# Substitutions in a minibinder for a Chryseobacterium ATP-grasp protein

The starting design is a 63-residue minibinder that lays its first few β-strands and their connecting loops against an ATP-grasp domain-containing protein from Chryseobacterium. Everything here, structures and outcomes alike, is predicted by a model, with no binding measured.

Target sequence: MDKVTNIKGFDTLDLESMVFTSEVVEWELEVRCFVLNNQLITHSSYWRNDAFDTSPLSGSEQKELFDFFENFIQQYGETLPKAIVLDFGIIKGKGWALIEANPAWCSDLYTCDAEKALEVIVKSCFKN

Starting binder: SNMLAVPAREQDKVLVYDFDTGETRTFYETNIISAVVDNDRDILIIAKYDDAGRIEFVRIDLN

The site includes a helical stretch of the target from A114 to C125, with F126 just beyond it, a preceding loop from D108 to C112, and F52 in another loop. Binder residues V6, L15, Y17, F19 and T24 cover mostly nonpolar side chains along the helical stretch, while the binder's R9, E10 and Q11 meet the loops. Salt bridges join binder R9 to target D108 and binder K13 to target E115.

Each round is compared with the baseline, meaning the best design up to that point. Substitutions are always in the binder.

## Round 1: Q11I/K13I

Both positions become isoleucine. Q11, in a loop, hydrogen-bonds to the target backbone at Y110 and C112, and K13, on strand 2, pairs with the target's E115.

By the model, this variant is much less likely to bind, so it is dropped. It cannot be placed reliably on the target. Isoleucine's side chain offers neither hydrogen bonds nor charge, so losing those polar anchors is a plausible cause, though this round cannot divide the blame.

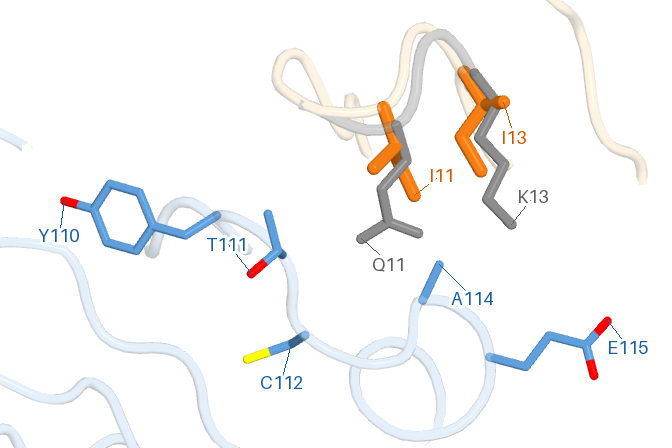
Q11I/K13I near target residues Y110, C112 and E115, with old side chains in gray, new ones in orange and the target's residues in blue. Each close-up shows one of several predicted models, with close polar atoms joined by dashes; the text follows the consensus of the predictions, so the two can differ.

## Round 2: Q11E/F19Q

Q11 trades its backbone-binding amide for a carboxylate. F19, a loop residue resting against the target's C125 and F126, becomes glutamine.

The model rates the pair far less likely to bind, and the baseline stays. Again no dependable docked structure emerges. Glutamate can accept hydrogen bonds but cannot donate them as glutamine does, and a polar group at 19 replaces a ring suited to its nonpolar neighbors. Either could be responsible.

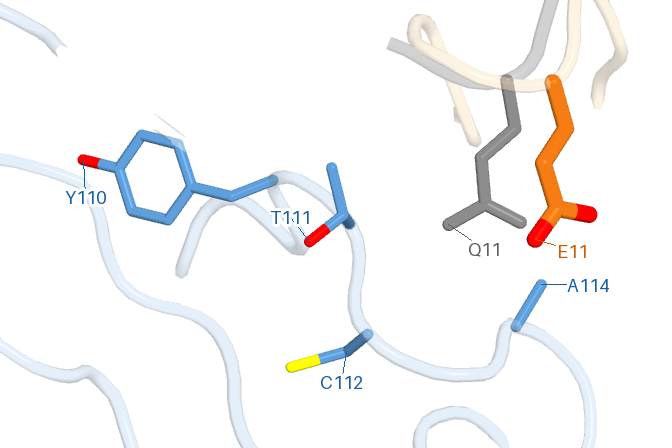
Q11E beside target residues Y110, T111, C112 and A114.

## Round 3: E10F

E10 sits in the binder loop between R9 and Q11, lying against the target's F52 and Y110. Here it becomes phenylalanine.

This design is more likely to bind, by the model, and becomes the baseline. F10 keeps the contacts with F52 and Y110 and also reaches T111. A nonpolar ring probably suits these aromatic neighbors better than a carboxylate, which is costly to shield from water.

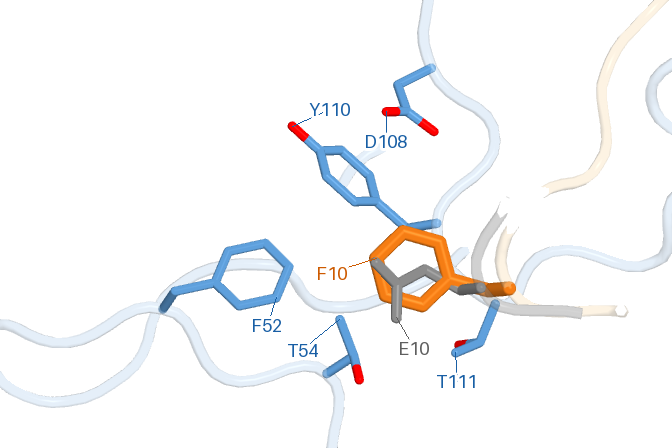
E10F among target residues F52, T54, D108, Y110 and T111.

## Round 4: F19V

The ring of F19, which touches the target's C125 and F126, is replaced by a smaller nonpolar side chain.

The predicted likelihood of binding falls sharply, and F19 is retained. Valine still meets F126 but no longer C125. Being hydrophobic is apparently not enough here, and the position seems to need the reach or flat face of a ring.

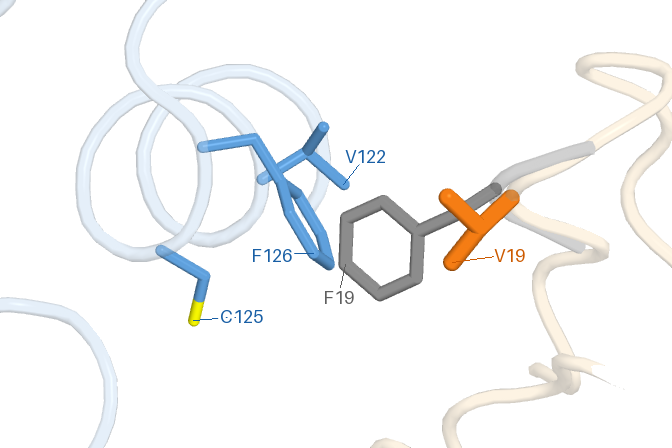
F19V next to target residues V122, C125 and F126.

## Round 5: L4F/Y17H

L4, on strand 1, only grazes the target's I121 and C125. Y17, on strand 2, rests on the target's V122 in the current baseline.

Together these substitutions make binding much less likely in the model, and neither is kept. F4 settles against I121, while H17 touches both L118 and V122, so a loss of contact is not the obvious explanation. The more polar histidine may suit this greasy surface poorly, or the ring at 4 may fit awkwardly.

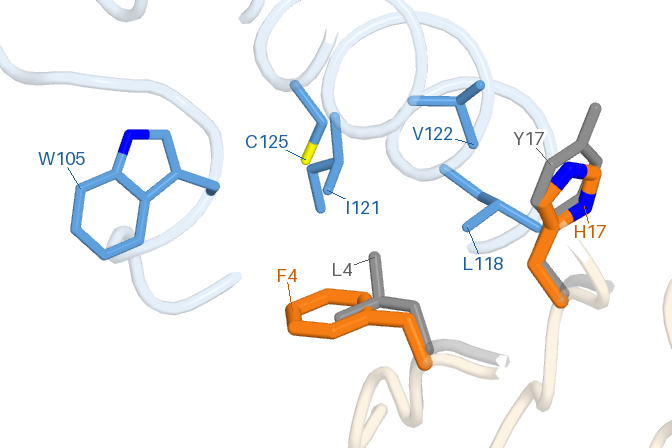
Y17H and L4F with target residues W105, L118, I121, V122 and C125.

## Round 6: A8S/T24S

Both positions become serine. A8, on strand 1, makes slight contact with the target's L109 and A114, and T24, on strand 3, leans on the target's L118.

The result is a design far less likely to bind, according to the model, so the baseline holds. S8 has the same light contacts as alanine, but S24 now only brushes L118, and binder Q11 loses its hydrogen bond to Y110. Removing threonine's methyl group or adding a hydroxyl beside nonpolar residues could each unsettle the fit.

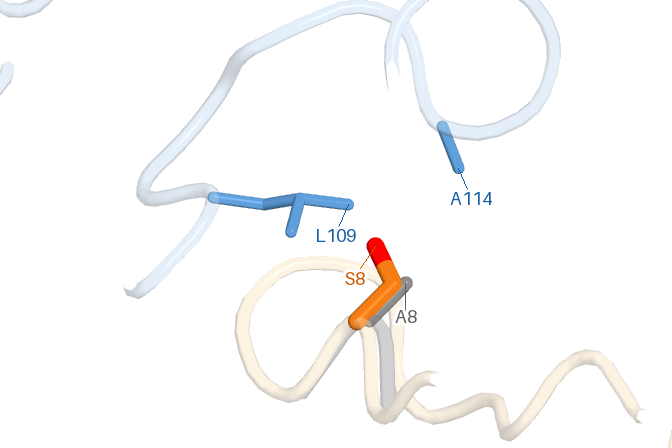
A8S near target residues L109 and A114.

## Round 7: L15E

L15 projects from strand 2 onto the target's A114, E115 and L118. The substitution gives it a negative charge.

Binding becomes much less likely by the model's estimate, and L15 stays. The variant has no well-defined position on the target. A carboxylate here would be pressed against nonpolar side chains and close to the like charge of E115, which probably accounts for the result.

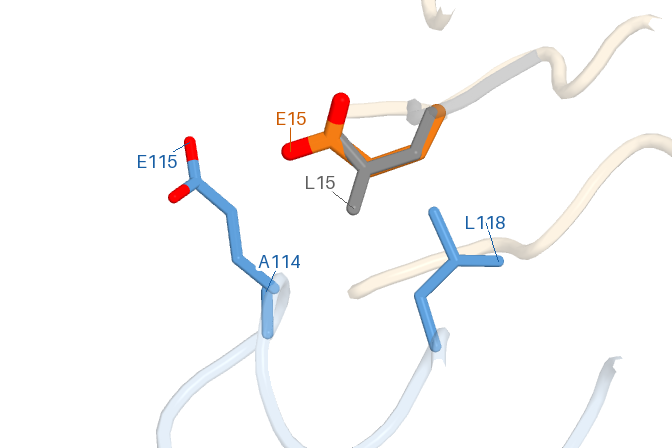
L15E facing target residues A114, E115 and L118.

## Round 8: L4I/F10A

L4, in light contact with the target's I121 and C125, becomes its branched isomer. F10, which lies against the target's F52, Y110 and T111, shrinks to alanine.

The model judges this variant less likely to bind, and it is set aside. I4 just skims I121. A10 keeps T111 but loses F52 and Y110, and binder Q11's hydrogen bond to Y110 disappears. That fits the value of the ring in round 3, although L4I may contribute too.

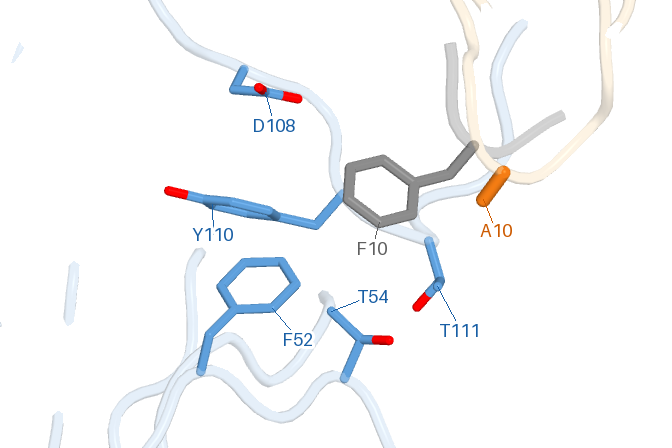
F10A with target residues F52, T54, D108, Y110 and T111.

## Round 9: L4S/R9M

This time L4, at the fringe of the target's I121 and C125, becomes serine. R9, the loop residue that forms a salt bridge with the target's D108, becomes methionine.

The predicted chance of binding drops steeply, leaving the baseline as it is. The model finds no convincing placement for this variant. Methionine is long but uncharged, so the missing salt bridge is a natural suspect. However, every variant at position 4 has also fared poorly, always alongside another substitution, so the cause stays open.

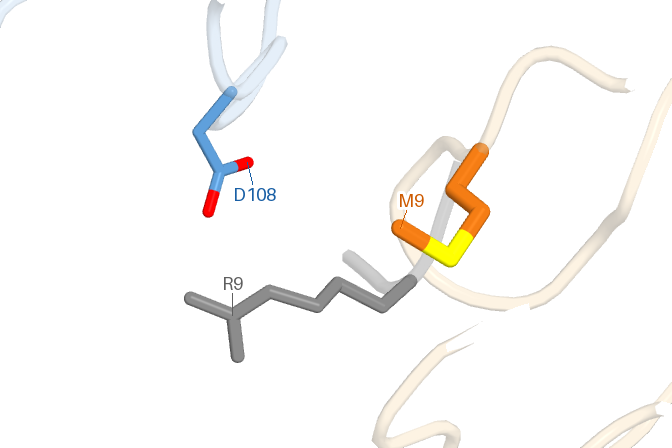
R9M near target residue D108, with the variant overlaid on the earlier design's pose.

## Round 10: Q11I

Isoleucine now replaces Q11 on its own, at the spot where the amide bonds to the target backbone at Y110 and C112.

By the model, the design is much less likely to bind, and glutamine remains. I11 makes contact with T111 and A114, but the hydrogen bonds are gone and binder F10 loses touch with T111. Nonpolar contact apparently cannot replace an amide matched to the target's backbone. This substitution alone could explain a large drop in round 1, so that round says little about K13.

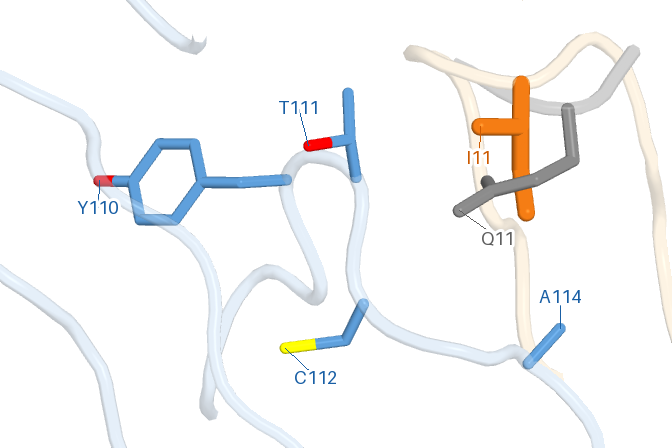
Q11I beside target residues Y110, T111, C112 and A114.

## Round 11: D12K/A47P

D12, on strand 2, reverses its charge, and A47, on strand 5, becomes proline. Neither original residue has a consistent contact with the target.

This pair is far more likely to bind, by the model, and joins F10 in the new baseline. K12 and P47 make no consistent target contact either, but binder Q11 now also rests against A114. The effect is presumably indirect. Lysine may improve the electrostatics toward a site containing D108 and E115, or proline may alter the fold in a way that seats the binding loop better. Neither can be credited alone.

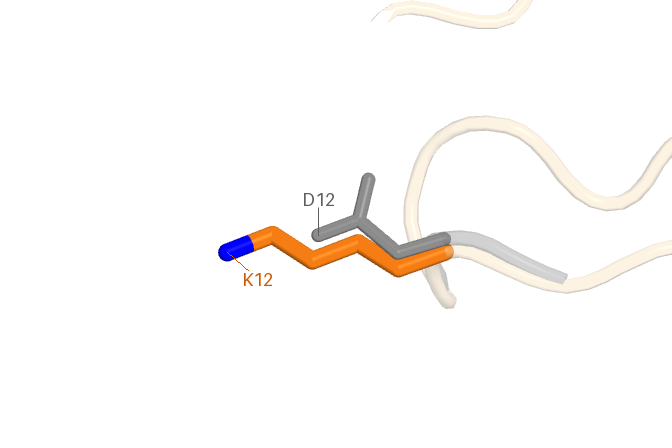
D12K, with no target residue close enough to be drawn.

## Round 12: A8G/L15F

A8, lightly touching the target's L109 and A114, loses its methyl group. L15, seated on the target's A114, E115 and L118, grows to phenylalanine.

The model puts this variant far below the baseline in likelihood of binding, so it is discarded. G8 grazes only L109, F15 retains only A114, and binder K13 loses its salt bridge to E115. The ring may be the wrong shape for the space leucine fills, while glycine may loosen strand 1.

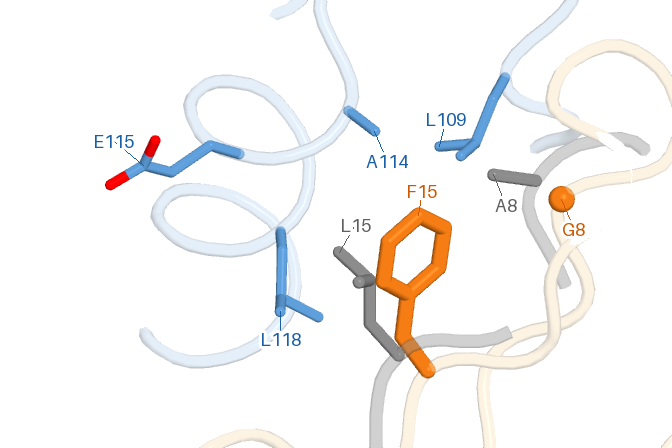
L15F and A8G against target residues L109, A114, E115 and L118.

## Round 13: F10E/Q11G

F10, which in this baseline contacts the target's F52, T54, Y110 and T111, reverts to glutamate. Q11, bonded to the target backbone at Y110 and C112 and touching A114, becomes glycine.

The outcome is a design much less likely to bind in the model, and both baseline residues stay. Its placement on the target is unresolved. The loop gives up its ring and its amide at once, and rounds 3 and 10 suggest that each matters.

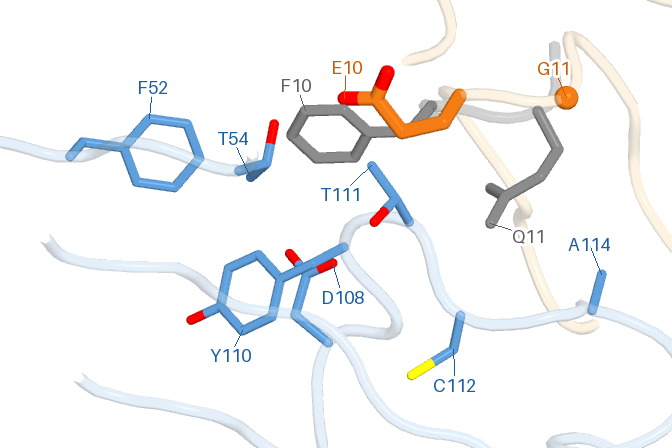
F10E/Q11G with target residues F52, T54, Y110, T111, C112 and A114.

## Round 14: R41E

R41 lies in a binder loop with no lasting target contact. Glutamate reverses its charge.

The model finds this version less likely to bind, so R41 is kept. E41 has no lasting target contact either, and the interface offers no direct explanation. A more negative binder may be less suited to this acidic target, which would agree with one reading of round 11.

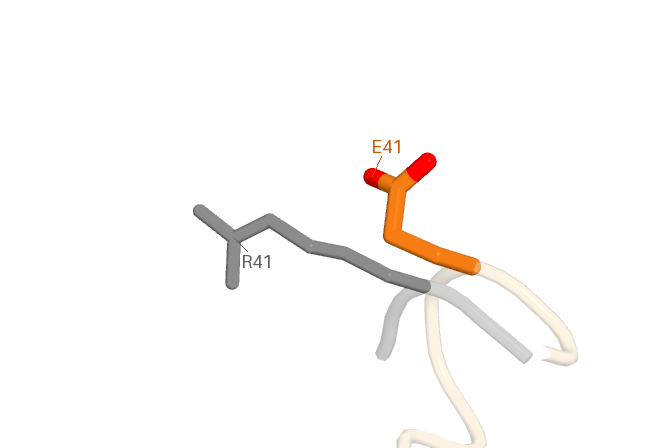
R41E, with no target residue near enough to show.

## Round 15: V6M

V6, on strand 1, nestles against the target's L109, L118 and I121. Methionine is also nonpolar, but longer and unbranched.

Binding is much less likely by the model, and valine stays. M6 keeps those neighbors and adds A114, so touching more of the target does not guarantee a better design. Compact, β-branched valine may fit the space and support the strand better than a flexible methionine.

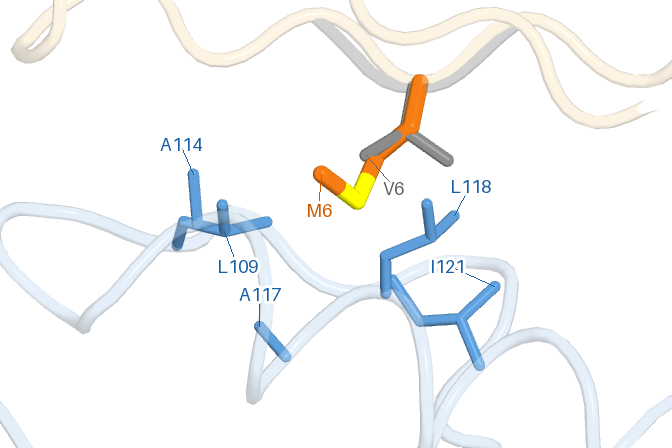
V6M among target residues L109, A114, A117, L118 and I121.

## Round 16: E56I

E56, on strand 6, has no regular contact with the target. It becomes isoleucine.

The design is about as likely to bind as before, by the model, and the baseline is unchanged. I56 also stays out of the interface. Removing this negative charge brings no clear gain, so net charge alone is unlikely to explain rounds 11 and 14.

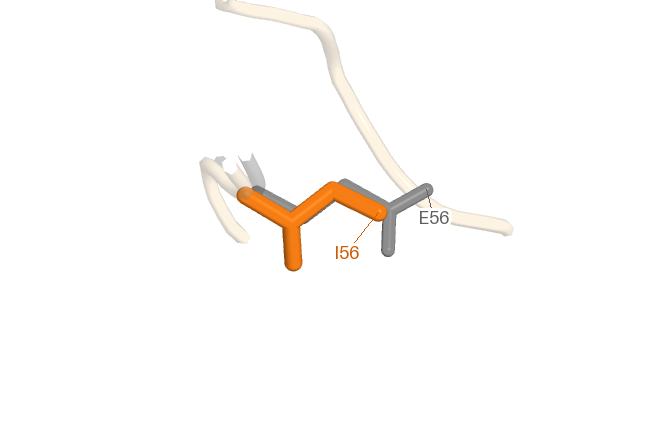
E56I, with no target residue within drawing range.

## What the predictions favor

The best design carries E10F/D12K/A47P. By the model it is far more likely to bind than the starting design, and its interface is predicted with confidence.

Final binder: SNMLAVPARFQKKVLVYDFDTGETRTFYETNIISAVVDNDRDILIIPKYDDAGRIEFVRIDLN

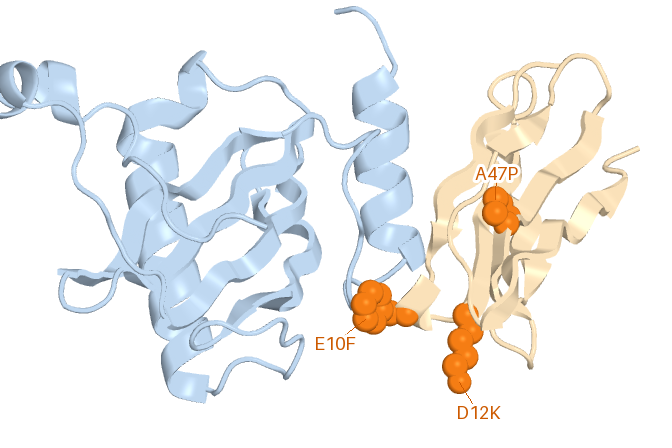
The whole final complex, with the target in pale blue, the binder in pale orange and the side chains that differ from the start as orange spheres.

At the target's loops, the predictions favor an aromatic ring at binder position 10, against F52 and Y110, next to a glutamine at 11 that hydrogen-bonds to the backbone of Y110 and C112. Single substitutions support both choices.

Along the target's helical stretch, they favor nonpolar side chains of the right shape: compact V6 against L109, L118 and I121, L15 against A114 and L118, and the F19 ring against C125 and F126. Binder Y17 and T24 cover V122 and L118, while R9 and K13 pair with D108 and E115. These four are sensible to keep, though none was changed alone. Away from the interface, the model prefers K12 and P47 as a pair, and arginine over glutamate at 41.

The changes to avoid, going by these predictions, are putting an acid at 10 or 15, trading the amide at 11 for a hydrophobic group, shrinking the ring at 19, and lengthening the side chain at 6 just to reach more of the target.